# Mutating a nanobody against dienelactone hydrolase

Target, dienelactone hydrolase: MTTLRIPAGTASLEGDLVEPPGGRAVVVFAHGSGSSRHSPRNRRVAAFLNEQGFGTLLFDLLTPEEGEMDARTARLRFDIGLLAGRLGRVVAWLRAGPAPPSVGLFGASTGAAAALVAAARRPGDVAAVVSRGGRPDLAGPDLAEVRSPTLFVVGGQDRQVLALNEQALEAMGGPAAGHRLVVVPGAGHLFEEPGALEEVGRLTAQWFREHLSE

Starting nanobody, numbered sequentially along its chain: EVQLVESGGGVVQPGGSLRLSCAASGFIFKDLDLYWYRQAAGIERELIASINDDGEINYVDSVKGRFTISRDNSENTMYLQMNSLRAEDTGLYYCAALDEIRYTPSDEDPLYWGQGTLVTVSS

All structures and binding effects below were computed, not measured, and should be read as predictions.

Candidate 1. E56R reversed the charge of a CDR2 residue that only grazed target S35, S36, S39 and P40. The mutation was predicted to strongly disfavor complex formation. R56 merely brushed target G34, S35 and S36, and the losses elsewhere included the salt bridge from binder D54 to target R41. A positive charge near that arginine may have been unwelcome. The starting design remained the template, the best design so far.

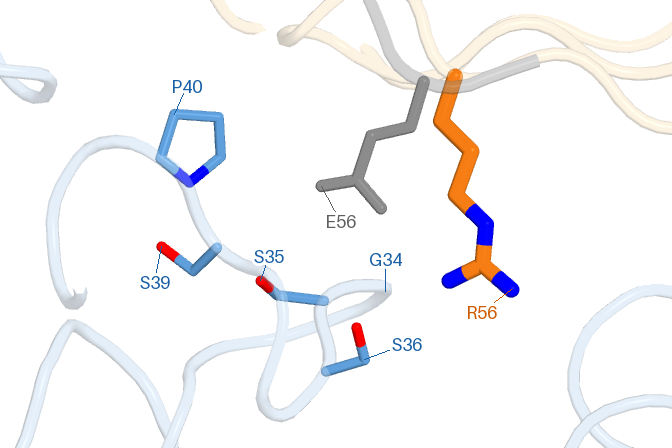
E56R beside target S35, S36 and P40, with the old side chain gray, the new one orange and target residues blue. In every panel, a dashed line is a polar contact in that particular model; the text counts only contacts that most of the models share.

Candidate 2. D33N neutralized a CDR1 aspartate that formed a salt bridge with target R77. What it produced in the model was tighter binding. N33 hydrogen-bonded to the backbone of target S33, and binder D54 gained a bond to the backbone of target R41. Unlike a carboxylate, an amide can donate hydrogen bonds, which probably suited this loop. D33N entered the template.

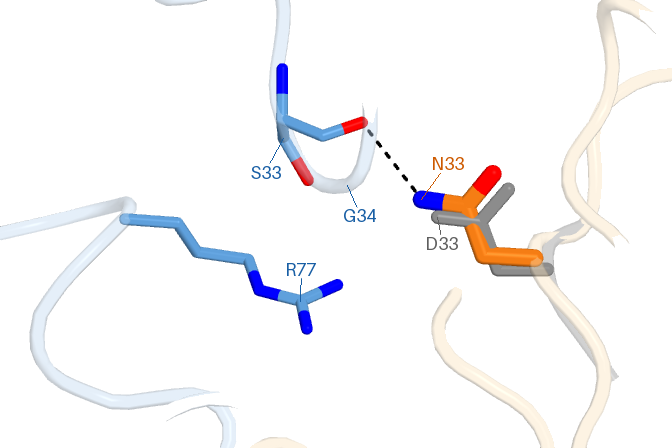
D33N with target S33, G34 and R77.

Candidate 3. E56N shortened and neutralized a glutamate that now hydrogen-bonded to target S35 and S36 and rested against P40. According to the model, it greatly diminished binding. N56 made no lasting contact, and binder N33 lost its bond to target S33. Reaching the serines apparently required glutamate's length, its charge or both.

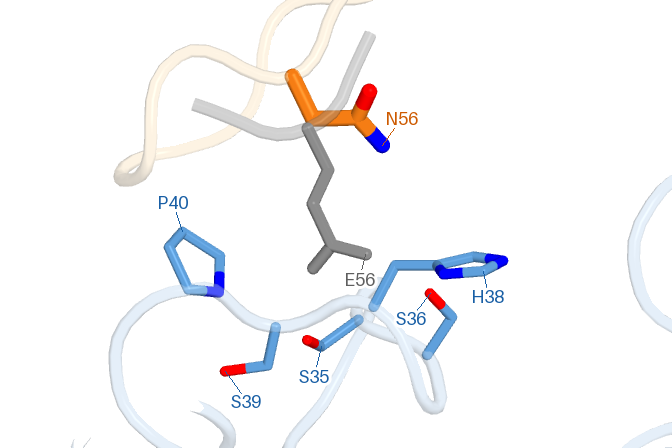
E56N near target S35, S36 and P40.

Candidate 4. L98Q replaced a CDR3 leucine lying against target R77 and F78. The binder showed a predicted gain in affinity over the template. Q98 still touched F78 while hydrogen-bonding to target S33 and R77, suggesting that glutamine satisfied polar groups that leucine could not. The mutation was kept.

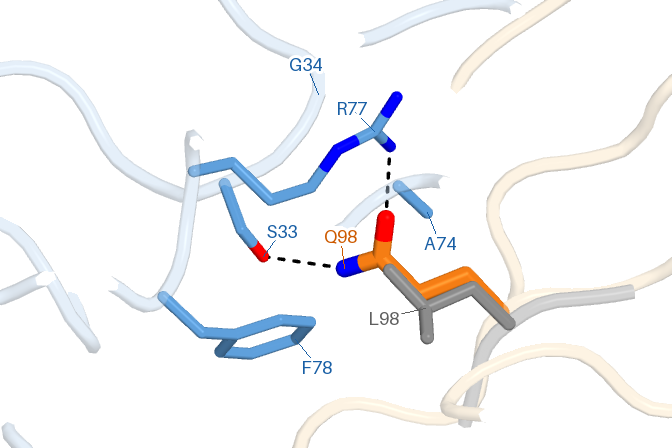
L98Q among target S33, R77 and F78.

Candidate 5. D53N+E108P changed two loops. In CDR2, D53 touched target L190 and held R41 through a salt bridge and a backbone hydrogen bond; in CDR3, the backbone of E108 bonded to target R75. This variant's interface was predicted to bind better. Of these contacts, only the salt bridge disappeared, although binder E56 also released target S35. Proline may have stiffened CDR3 usefully, but neither mutation was tried alone. Both joined the template.

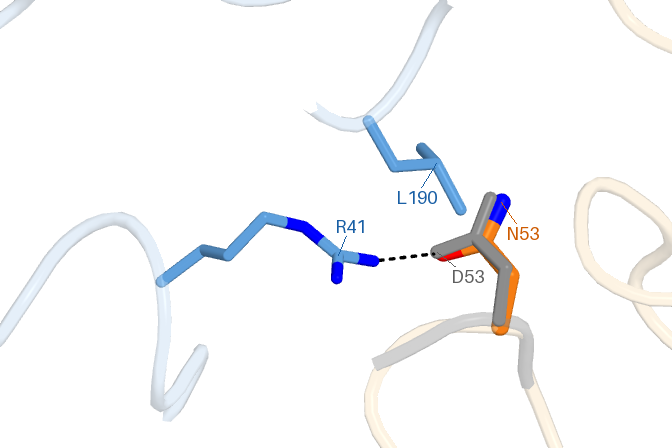
D53N beside target R41 and L190.

Candidate 6. K30Y replaced the CDR1 lysine paired with target E192. It was expected to disfavor complex formation. Y30 only skimmed target L190, E192 and E193, and binder D31 lost contact with L190. A neutral ring seemed a poor substitute for a positive charge beside this acidic patch.

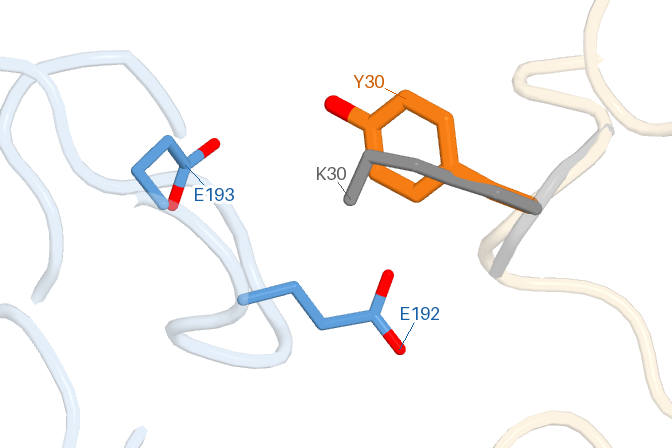
K30Y near target E192 and E193.

Candidate 7. D54W altered a CDR2 aspartate nestled against target S39, P40 and R41, where it hydrogen-bonded to S39 and the R41 backbone and formed a salt bridge with R41. The computed result was much weaker binding. The nanobody shifted position, W54 found no stable partner, and neighboring N53 and E56 lost hydrogen bonds. The bulky indole probably could not occupy this polar site.

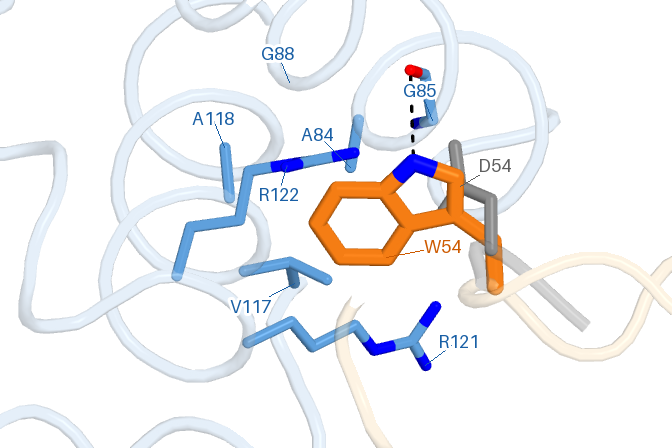
D54W with target A84, V117 and R121, the template superimposed on the candidate's pose.

Candidate 8. Q98Y replaced the glutamine that bonded to target S33 and R77 and touched F78. The model indicated diminished binding. Y98 lay against S33 and F78 without either hydrogen bond, and binder E100 also lost its bond to S33. As with leucine, packing alone appeared to be worth less than glutamine's polar contacts.

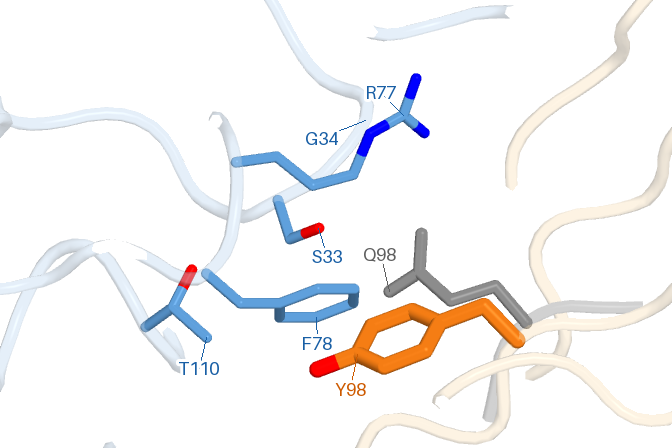
Q98Y among target S33, R77 and F78.

Candidate 9. E56D+I101S shortened two side chains. E56 had bonded to target S36 and touched P40, while I101 in CDR3 had packed against target Q160, V161 and H189, its backbone bonding to R135 and Q160. The binder showed a large predicted loss in affinity relative to the template. It could not be placed reliably, so contacts offered no explanation and neither mutation could be singled out.

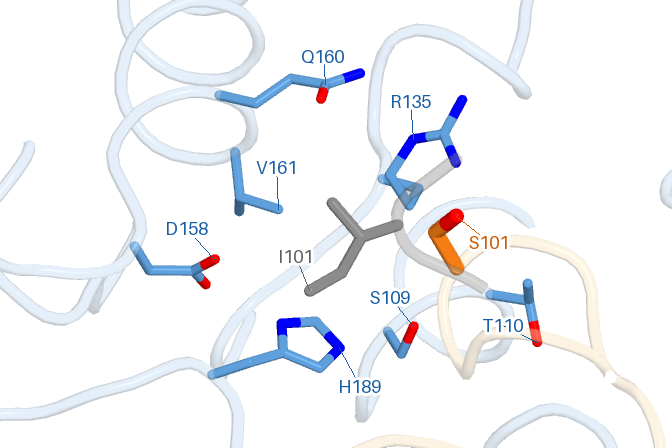
I101S overlaid on the template's pose, near target Q160, V161 and H189.

Candidate 10. I101T changed only the isoleucine lying against target Q160, V161 and H189. It was predicted to disfavor complex formation sharply. Again, no dependable binding arrangement emerged. Threonine retains isoleucine's branching but, like serine, is smaller and polar, so the site plausibly needed nonpolar bulk.

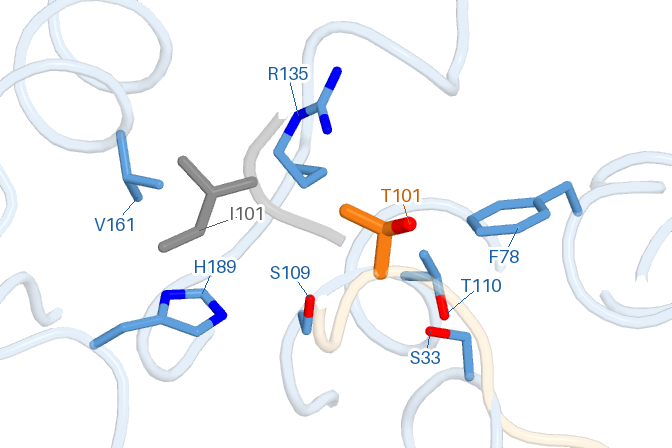
I101T overlaid on the template's pose, near target R135, V161 and H189.

Candidate 11. N33D+P110L restored aspartate where N33 bonded to the target S33 backbone, and replaced a CDR3 proline resting on target A74, R75 and F78. What the pair produced was far weaker modeled binding. D33 scarcely reached target S33 and G34, L110 lost A74, and binder Q98 and P108 lost their bonds to target S33 and R75, respectively. Candidate 2 suggested that the reversal contributed, but leucine's share was unresolved.

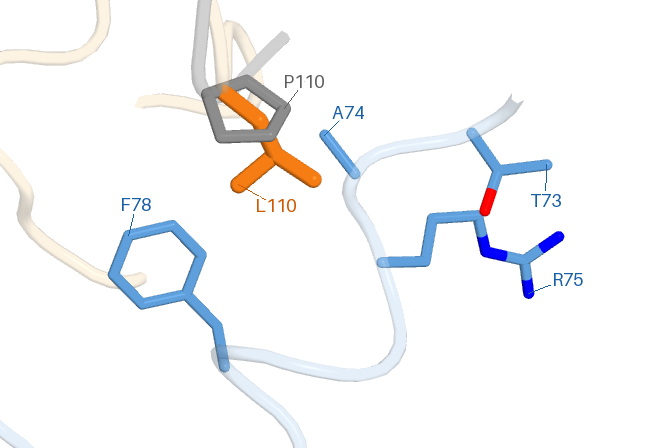
P110L beside target A74, R75 and F78.

Candidate 12. D54E+P110F enlarged both the aspartate against target S39, P40 and R41 and the proline against target A74, R75 and F78. By the model's account, binding fell steeply. Both new residues kept those partners, and E54 added a bond to target S35, so their own contacts did not explain the result. The extra bulk may have displaced neighbors, since binder E56 and P108 lost their bonds to target S36 and R75.

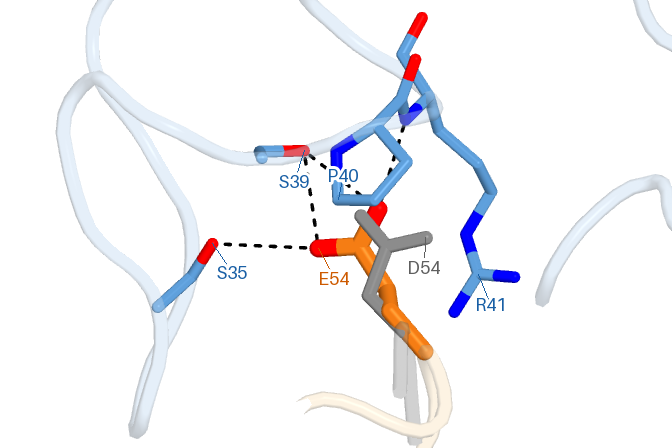
D54E with target S35, S39, P40 and R41.

Candidate 13. Y103P removed a CDR3 ring that lay against target F78 and L138. Predicted affinity dropped far below the template's. P103 preserved a backbone bond to target R135 but lost both packing contacts, and binder P108 and P110 let go of target R75. The missing ring and proline's backbone constraint could both have mattered.

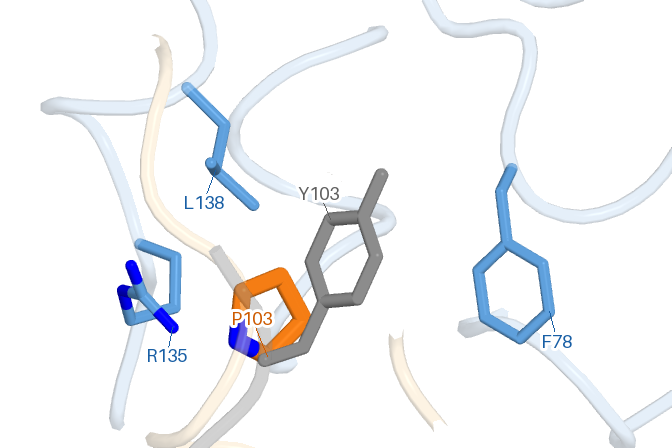
Y103P with target F78, R135 and L138.

Candidate 14. N53Q+E100Q lengthened the asparagine beside target R41 and L190 and neutralized a CDR3 glutamate hydrogen-bonded to target S33, S109 and H189. The resulting interface was computed to bind much worse. Q53 kept L190 but lost its backbone bond to R41, Q100 lost H189, and binder D54 gave up its hydrogen bonds to target S39 and R41. A disturbed CDR2, the missing charge or both may have been responsible.

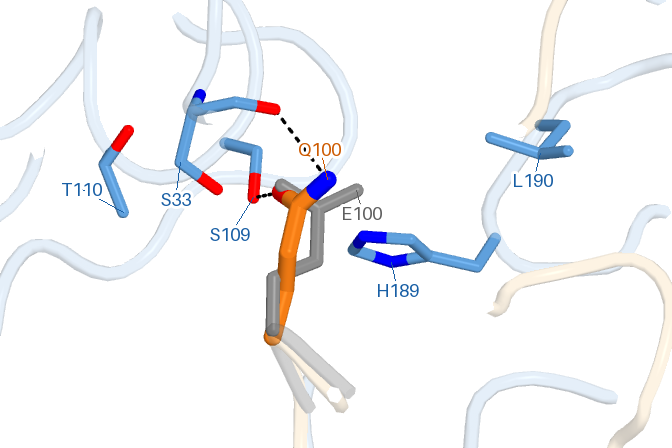
E100Q among target S33, S109 and H189.

Candidate 15. D54M put a flexible, nonpolar side chain in place of the aspartate bonded to target S39 and R41. In the prediction, it heavily disfavored complex formation. The binder's placement was too uncertain to assign contacts, but methionine presumably could not replace the carboxylate's polar bonds.

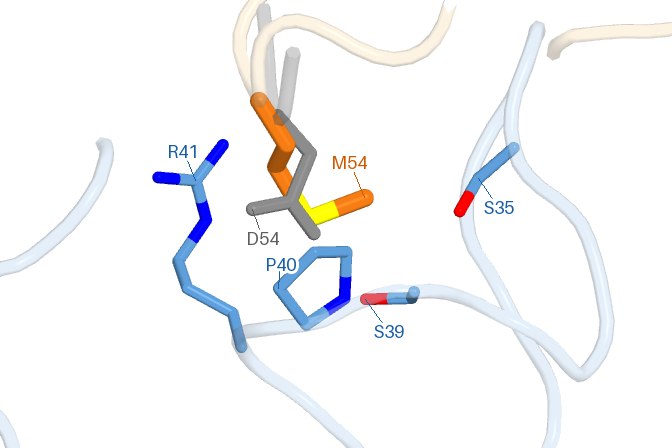
D54M overlaid on the template's pose, near target S39, P40 and R41.

Candidate 16. D54Y exchanged the same aspartate, the partner of target S39 and R41, for tyrosine. Much weaker binding was the predicted result. No trustworthy pose was found, and a hydroxyl on a large neutral ring apparently could not stand in for a compact charge.

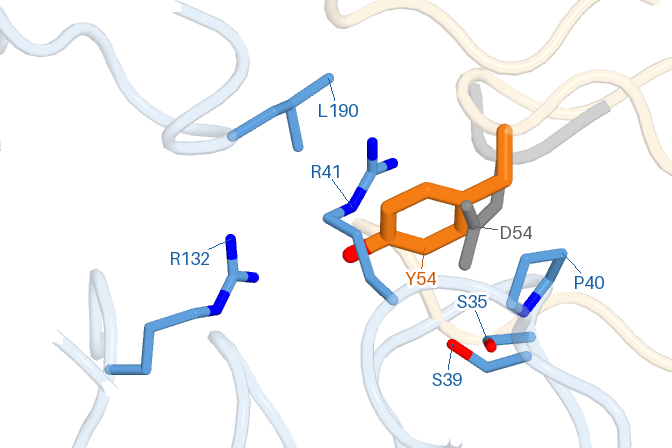
D54Y overlaid on the template's pose, near target S39, R41 and L190.

Candidate 17. Y35F removed the hydroxyl from a CDR1 tyrosine hydrogen-bonded to target R77. Judging from the model, it greatly diminished binding. F35 held no consistent contact and the nanobody moved, suggesting that the hydroxyl had helped to fix its orientation.

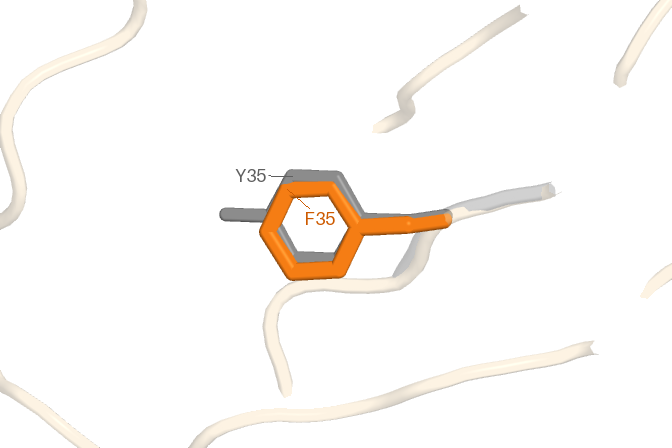
Y35F, with the template superimposed on the candidate's pose.

The best design was candidate 5, carrying D33N+D53N+L98Q+E108P. It was predicted to bind far better than the starting nanobody, with a confidently modeled interface.

Final sequence: EVQLVESGGGVVQPGGSLRLSCAASGFIFKDLNLYWYRQAAGIERELIASINNDGEINYVDSVKGRFTISRDNSENTMYLQMNSLRAEDTGLYYCAAQDEIRYTPSDPDPLYWGQGTLVTVSS

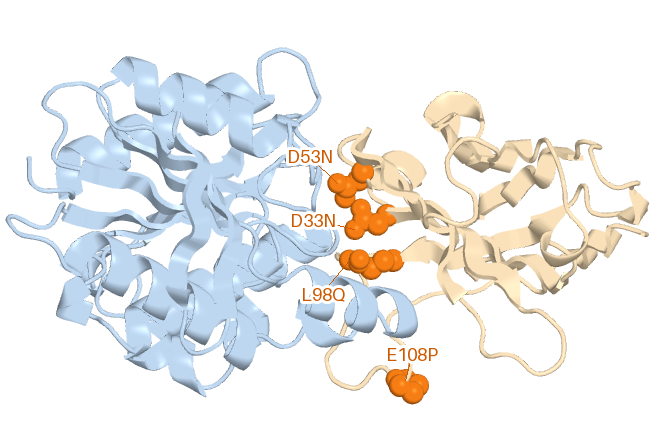
The final complex, with the target pale blue, the binder pale orange and the mutated side chains as orange spheres.

Against this target, the predictions favored precise polar contacts supported by CDR3 packing. In CDR2, they preferred a compact acid, D54, against target S39 and R41, and a longer one, E56, reaching target S36. In CDR1, they preferred a positive K30 beside target E192 and the Y35 hydroxyl at target R77. Amides at binder positions 33 and 98 suited the region around target S33. Packing came from the binder's nonpolar I101 against target V161 and H189, and its aromatic Y103 against target F78 and L138. Binder N53, E100, P108 and P110 also belonged to the favored interface, though they were examined only through paired mutations.

The predictions argued against large neutral residues at binder position 54, a shorter or positive residue at 56, tyrosine at 30 or 98, small polar residues at 101, proline at 103 and loss of the hydroxyl at 35.